The starting design is an antibody Fv that sits on a chaperone DnaJ C-terminal domain-containing protein, with its heavy chain along a helix and the following loop, and its light chain reaching from that loop to a neighbouring strand. All structures and binding effects described here are computed, not measured.

Target sequence: MKFQAKVHTPMYDHNDKKYIRLVIPENCVQIIQRMHINKTHLIQNERVDNPLDGHILTVKVPFRYRRVMCEVRGRPMQSLIKDDEVEVTADFKGVWNVGGYSGYSWVLLSASCNS

Starting design: VH: EVQLVESGGGLVQPGGSLRLSCAASGFTISDYKMNWVRQAPGKGLEWVGEIVSLNNLTTTHYAESVKGRFTISRDDSKNSLYLQMNSLKTEDTAVYYCARLGGVKQRKTGGPPESGPWGQGTTVTVSS VL: DIVMTQTPLSLSVTPGQPASISCKSSQSLVNDLGSIYLNWVLQKPGQSPQRLIYEASNRASGVPDRFSGSGSGTDFTLKISRVEAEDVGVYYCMQGLEPKTFGQGTKLEIK

Numbering is sequential along each chain rather than by an antibody scheme. Heavy-chain CDR-H2 rests on the target helix from Gln33 to Thr40, while CDR-H3 follows the target loop from Asn45 to Asp49. Light-chain CDR-L1 covers target Lys93 to Asn97 and also meets target Leu42 and Gln44. Each trial is compared with its parent, the best design so far.

Trial 1 combines heavy-chain p.Arg100Ser with light-chain p.Tyr37His, and predicted binding is reduced. In the parent, the arginine forms a salt bridge with target Glu46, and the tyrosine packs against target Leu42 and Gln44 while hydrogen-bonding to Asn97 and the Leu42 backbone. The variant cannot be placed reliably, but the lost charge and the shorter ring are both plausible causes.

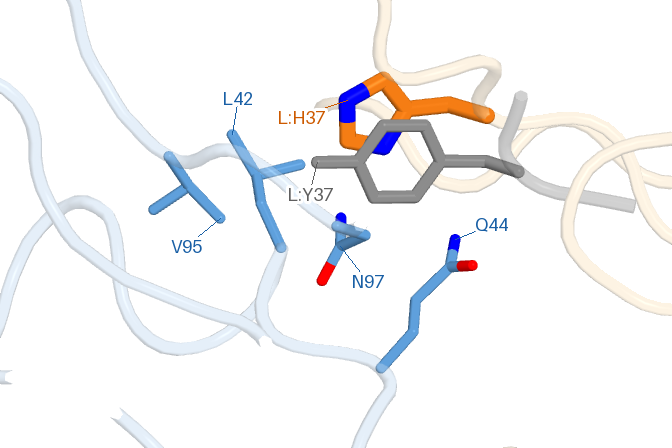
Light-chain p.Tyr37His with target Leu42, Gln44, Val95 and Asn97; close-ups show the old side chain in gray, the new in orange and target residues in blue. In every panel, a dashed line is a polar contact in that particular model; some don't hold up in repeat predictions, and the text doesn't count them.

Trial 2, heavy-chain p.Thr109Pro, leaves predicted binding unchanged. This CDR-H3 threonine hydrogen-bonds through its backbone to target Arg47 and Tyr101, whereas proline only grazes Tyr101, so those bonds seem to contribute little. The parent is retained.

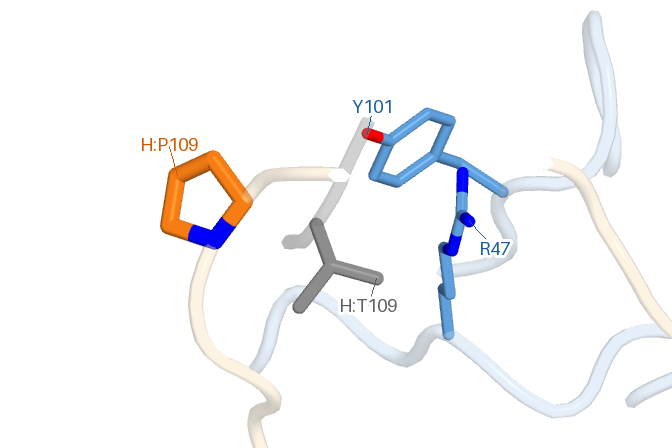
Heavy-chain p.Thr109Pro with target Arg47 and Tyr101.

In trial 3, heavy-chain p.Gly103Ala and light-chain p.Ser35Thr together are expected to hurt. The glycine shares a backbone hydrogen bond with target Asn45, and the serine lies against target Asn97, bonding to its backbone. Each mutation adds a methyl group that might crowd a close contact, though the new arrangement is uncertain.

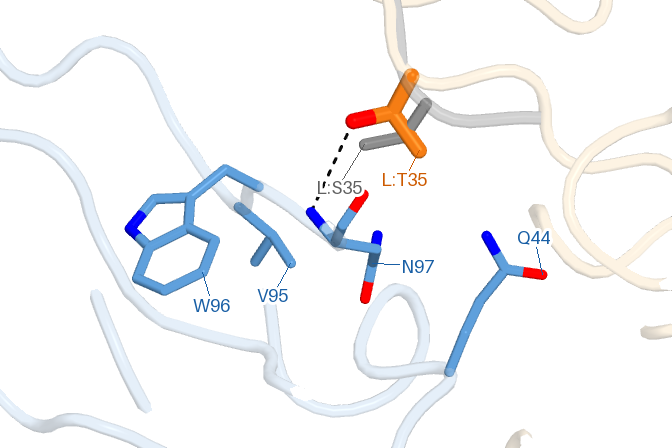
Light-chain p.Ser35Thr with target Gln44, Val95, Trp96 and Asn97.

Trial 4 pairs heavy-chain p.Pro113Leu with light-chain p.Leu97Ile, and the modelled interaction gets weaker. The proline rests on target Gly100, while the original CDR-L3 leucine only brushes target His41 and Leu42. With no dependable model of the variant, these modest contacts do not explain the loss.

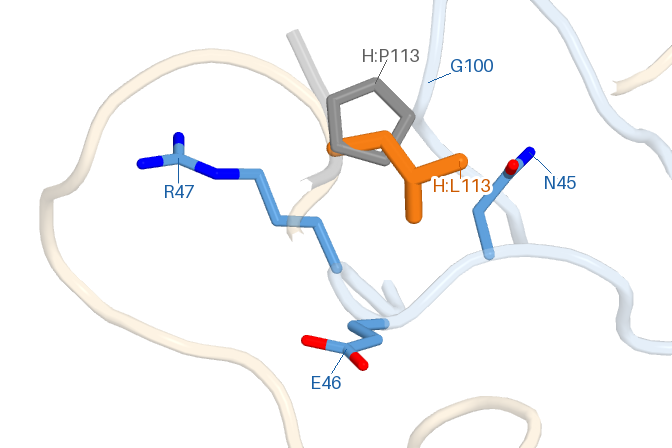
Heavy-chain p.Pro113Leu with target Asn45, Glu46, Arg47 and Gly100.

With heavy-chain p.Gly102Leu and p.Gly110Phe, the trial 5 design is predicted to bind worse. The first glycine lightly touches target Asn45 and Glu46, and the second bonds through its backbone to target Arg47. Added bulk may crowd or reshape CDR-H3, but the new contacts are unresolved.

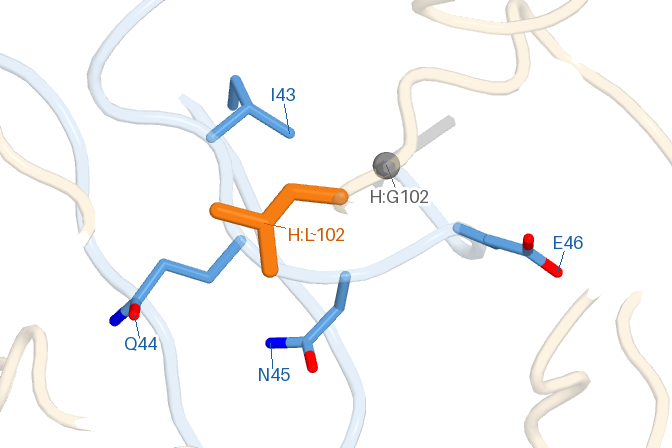
Heavy-chain p.Gly102Leu with target Ile43 to Glu46.

Trial 6 introduces heavy-chain p.Leu57Thr and p.Gly102Arg, a pair predicted to be harmful. The CDR-H2 leucine covers target Gln33, Arg34 and Ile37, and threonine offers that helix less nonpolar surface. No reliable pose emerges, although a second loss involving heavy-chain Gly102 hints at limited room beside the target loop.

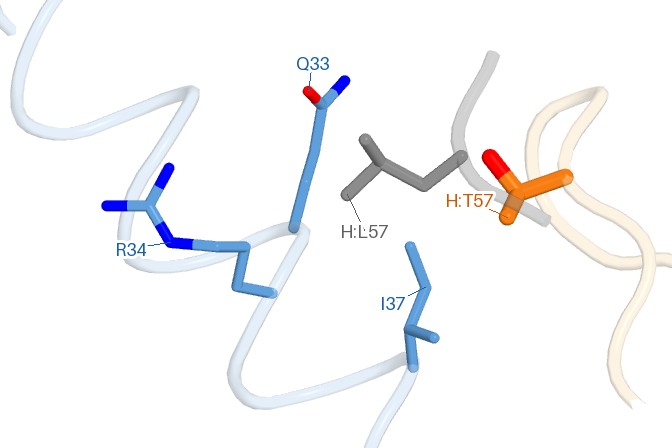
Heavy-chain p.Leu57Thr with target Gln33, Arg34 and Ile37.

In trial 7, heavy-chain p.Pro112Thr with light-chain p.Glu55Tyr reduces predicted binding. The proline backbone bonds to target Arg47, and the CDR-L2 glutamate bonds to target Asn45 while lying against Asn97. A bulky neutral ring may fit this polar site poorly, but the variant's placement is uncertain and neither mutation is isolated.

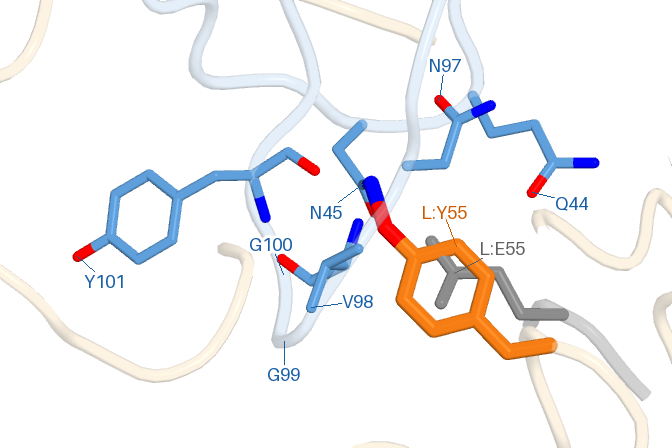
Light-chain p.Glu55Tyr with target Gln44, Asn45 and Asn97 to Tyr101.

Trial 8 makes heavy-chain p.Gln106Ile and p.Thr109Pro, and the modelled interaction weakens. The glutamine only skims target Val48 and Asp49, and the variant yields no trustworthy contacts. Since the proline alone is tolerated, suspicion falls on isoleucine, whose branching near the backbone may constrain the loop, or on the combination.

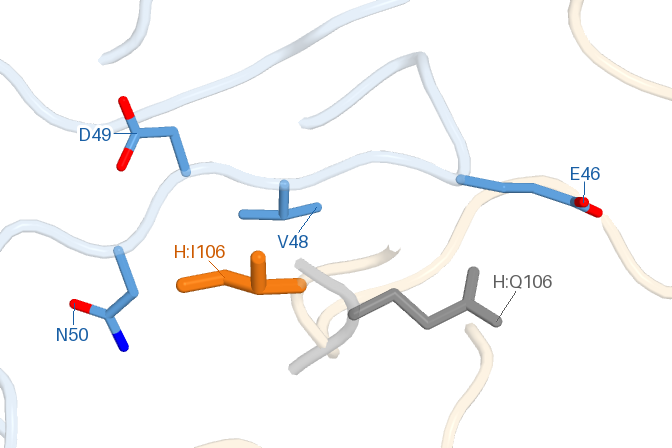
Heavy-chain p.Gln106Ile with target Glu46, Val48, Asp49 and Asn50.

Heavy-chain p.Gly111Tyr, in trial 9, is predicted to be harmless. The backbone hydrogen bond to target Arg47 survives and the ring adds no contact, suggesting that it has room but nothing to grip. The mutation is not kept.

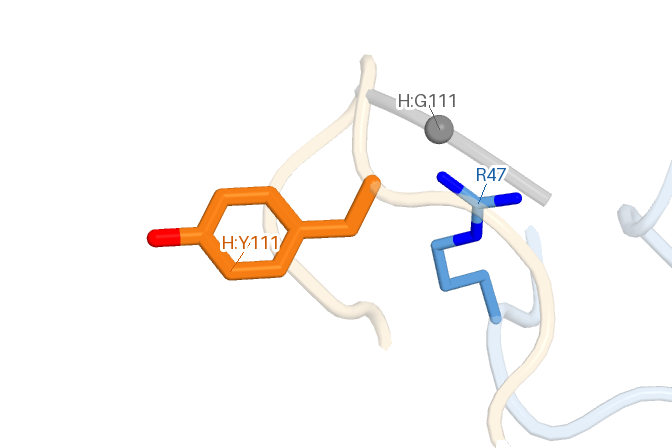
Heavy-chain p.Gly111Tyr with target Arg47.

Trial 10 joins heavy-chain p.Val104Leu to light-chain p.Glu55Tyr, and the design is predicted to bind worse. The valine makes only glancing contact with target Val48, and the variant has no well-defined pose. Both designs with this tyrosine fare worse, which suggests, without proving, that the glutamate's bond to target Asn45 matters.

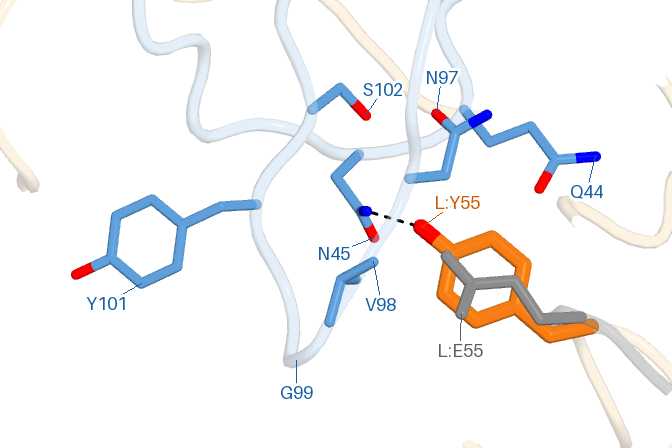
Light-chain p.Glu55Tyr with target residues including Gln44, Asn45, Asn97 and Ser102.

After heavy-chain p.Gln106Met in trial 11, predicted binding is unchanged. Methionine packs against target Asp49, which glutamine only skims, while heavy-chain Lys33 loses its packing on target Thr40. A flexible, unbranched replacement appears acceptable here, but the parent stays.

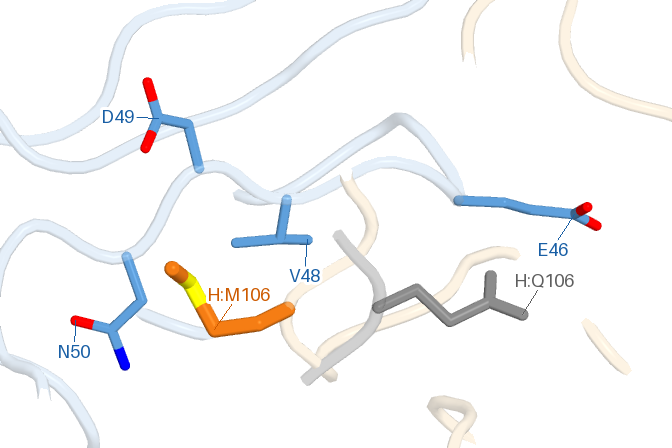
Heavy-chain p.Gln106Met with target Glu46, Val48, Asp49 and Asn50.

Trial 12 combines heavy-chain p.Arg100Lys and p.Pro113Leu, which together are expected neither to help nor to hurt. Lysine preserves the salt bridge to target Glu46, consistent with charge being what counts. Leucine trades proline's contact with target Gly100 for packing on Asn45 and Glu46, and light-chain Tyr54 gains contact with target Asn45. The pair is not kept, but it makes this leucine a less likely sole cause of the trial 4 loss.

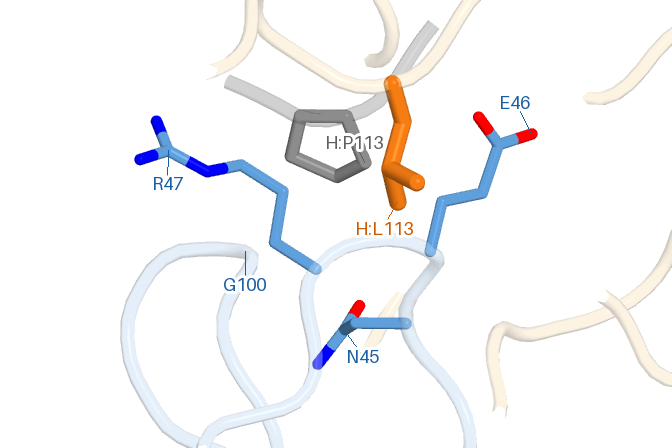
Heavy-chain p.Pro113Leu with target Asn45 to Arg47 and Gly100.

In trial 13, heavy-chain p.Lys108Ile leaves the modelled interaction about as strong as before. Lysine's packing and salt bridge with target Asp49 give way to faint contact with Asp49 and Tyr101, and heavy-chain Lys33 no longer packs against target Thr40. This salt bridge appears dispensable, and the parent remains the starting design.

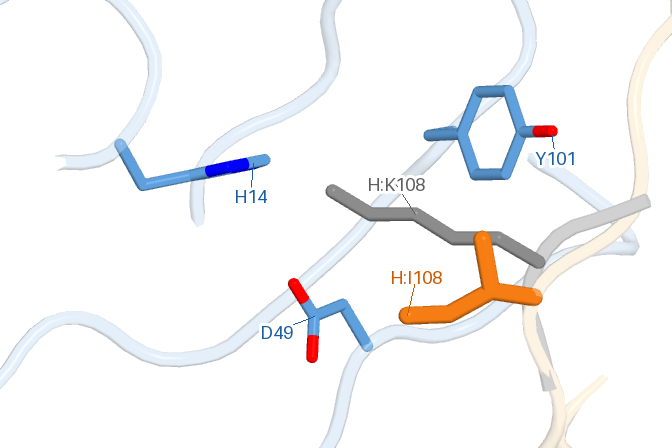
Heavy-chain p.Lys108Ile with target His14, Asp49 and Tyr101.

Trial 14 makes heavy-chain p.Leu101Trp, and predicted binding is improved. The leucine has no consistent target contact, and tryptophan only grazes target Gln44, but heavy-chain Glu50 and His61 now pack against target His41. The large CDR-H3 ring may therefore act indirectly, adjusting how the antibody sits on the helix. This design becomes the parent.

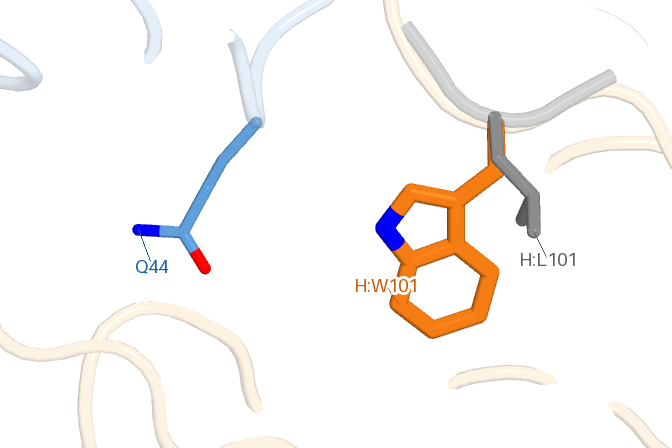
Heavy-chain p.Leu101Trp with target Gln44.

In trial 15, heavy-chain p.Lys105Ile with p.Pro112Gly is expected to hurt. Lysine brushes target Glu46 and Val48, isoleucine only Val48, and proline's light contact with target Arg47 in this parent shifts to Gly100 with glycine. Heavy-chain Gln106 loses its backbone bond to target Val48, heavy-chain Arg107 exchanges packing on target Arg47 for a salt bridge to Asp49, and light-chain Ser35 gains a bond to target Asn97. The gains apparently fail to offset a rearranged or looser CDR-H3.

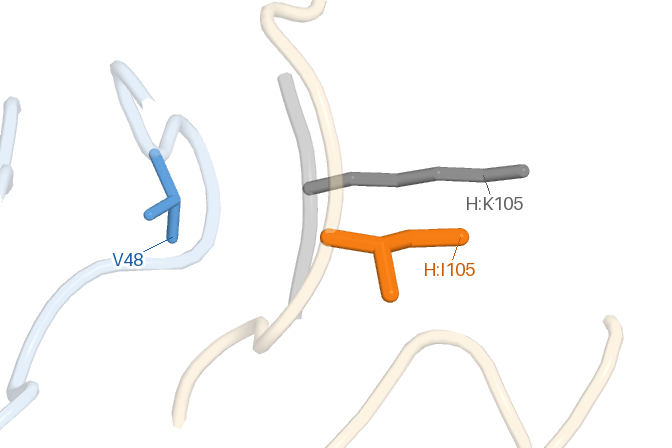
Heavy-chain p.Lys105Ile with target Val48.

Trial 16, heavy-chain p.Tyr32Phe with p.Thr109Tyr, is predicted to be harmless. Phenylalanine in CDR-H1 packs against target Glu46 as tyrosine does, so the hydroxyl seems unnecessary. The new CDR-H3 tyrosine finds no stable contact, giving up threonine's marginal ones with target Arg47 and Tyr101. Neither mutation is carried forward.

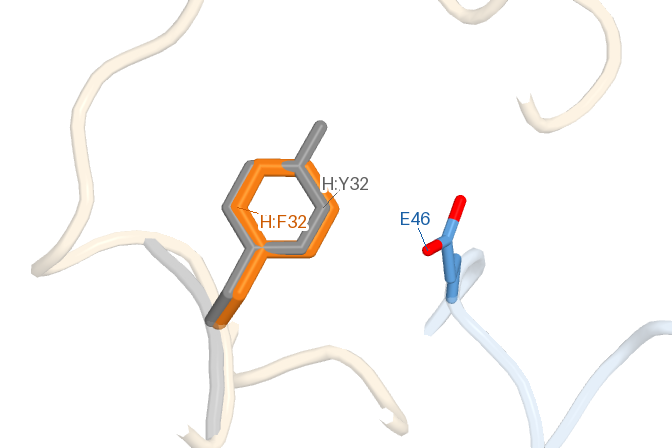
Heavy-chain p.Tyr32Phe with target Glu46.

Trial 17 introduces heavy-chain p.Asn55Tyr and p.Gly110Arg, and the modelled interaction gets much stronger. Where the CDR-H2 asparagine meets only target Gln33, tyrosine packs against Gln33, His36, Ile37 and Leu52 and hydrogen-bonds to His36 and Asn50. The glycine grazes target Arg47 and Tyr101, while arginine holds no steady contact. Heavy-chain Thr59 and Arg107 lose their packing on target Ile37 and Arg47, respectively. Tyrosine's broad ring and polar tip suit this mixed surface and probably explain the gain, although neither mutation is tested alone. Both are kept.

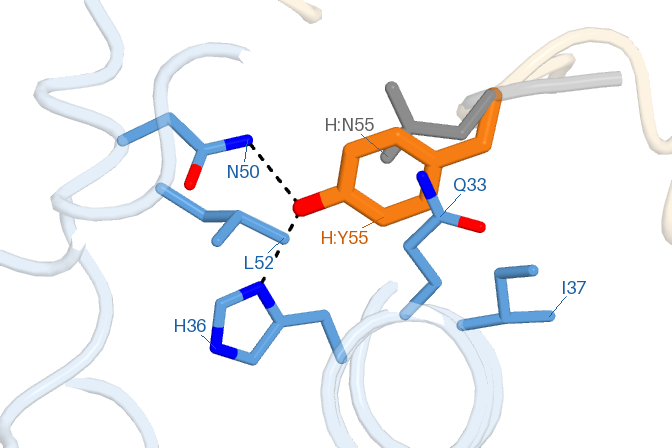
Heavy-chain p.Asn55Tyr with target Gln33, His36, Ile37, Asn50 and Leu52.

The best design overall carries heavy-chain p.Asn55Tyr, p.Leu101Trp and p.Gly110Arg. It is predicted to bind far better than the starting design, with moderate confidence in the modelled interface.

Final design: VH: EVQLVESGGGLVQPGGSLRLSCAASGFTISDYKMNWVRQAPGKGLEWVGEIVSLYNLTTTHYAESVKGRFTISRDDSKNSLYLQMNSLKTEDTAVYYCARWGGVKQRKTRGPPESGPWGQGTTVTVSS VL: DIVMTQTPLSLSVTPGQPASISCKSSQSLVNDLGSIYLNWVLQKPGQSPQRLIYEASNRASGVPDRFSGSGSGTDFTLKISRVEAEDVGVYYCMQGLEPKTFGQGTKLEIK

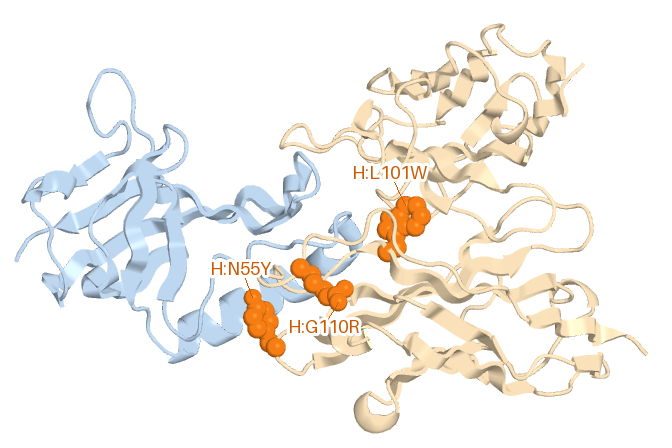
The final complex, with the target pale blue, the binder pale orange and side chains that differ from the start as orange spheres.

Against this target, the predictions favor broad coverage of the helix by heavy-chain Val52, Leu54, Leu57 and a tyrosine at position 55, apparently supported by tryptophan at heavy-chain position 101. Along the target loop, they favor a positive charge at heavy-chain position 100 and an aromatic ring at heavy-chain position 32, both facing target Glu46, with backbone bonds from heavy-chain Gly103 and Gln106. At the target strand, they favor keeping nonpolar light-chain Leu33 and the hydrogen-bonding light-chain Asn31, Ser35, Tyr37 and Glu55.

They disfavor enlarging heavy-chain Gly102 or Gly103, placing isoleucine at heavy-chain positions 105 or 106, and replacing light-chain Glu55 with tyrosine, though each warning rests on paired mutations. Single replacements at heavy-chain positions 108, 109 and 111 leave predicted binding unchanged, so that stretch appears to offer less to gain than the surface around the target helix.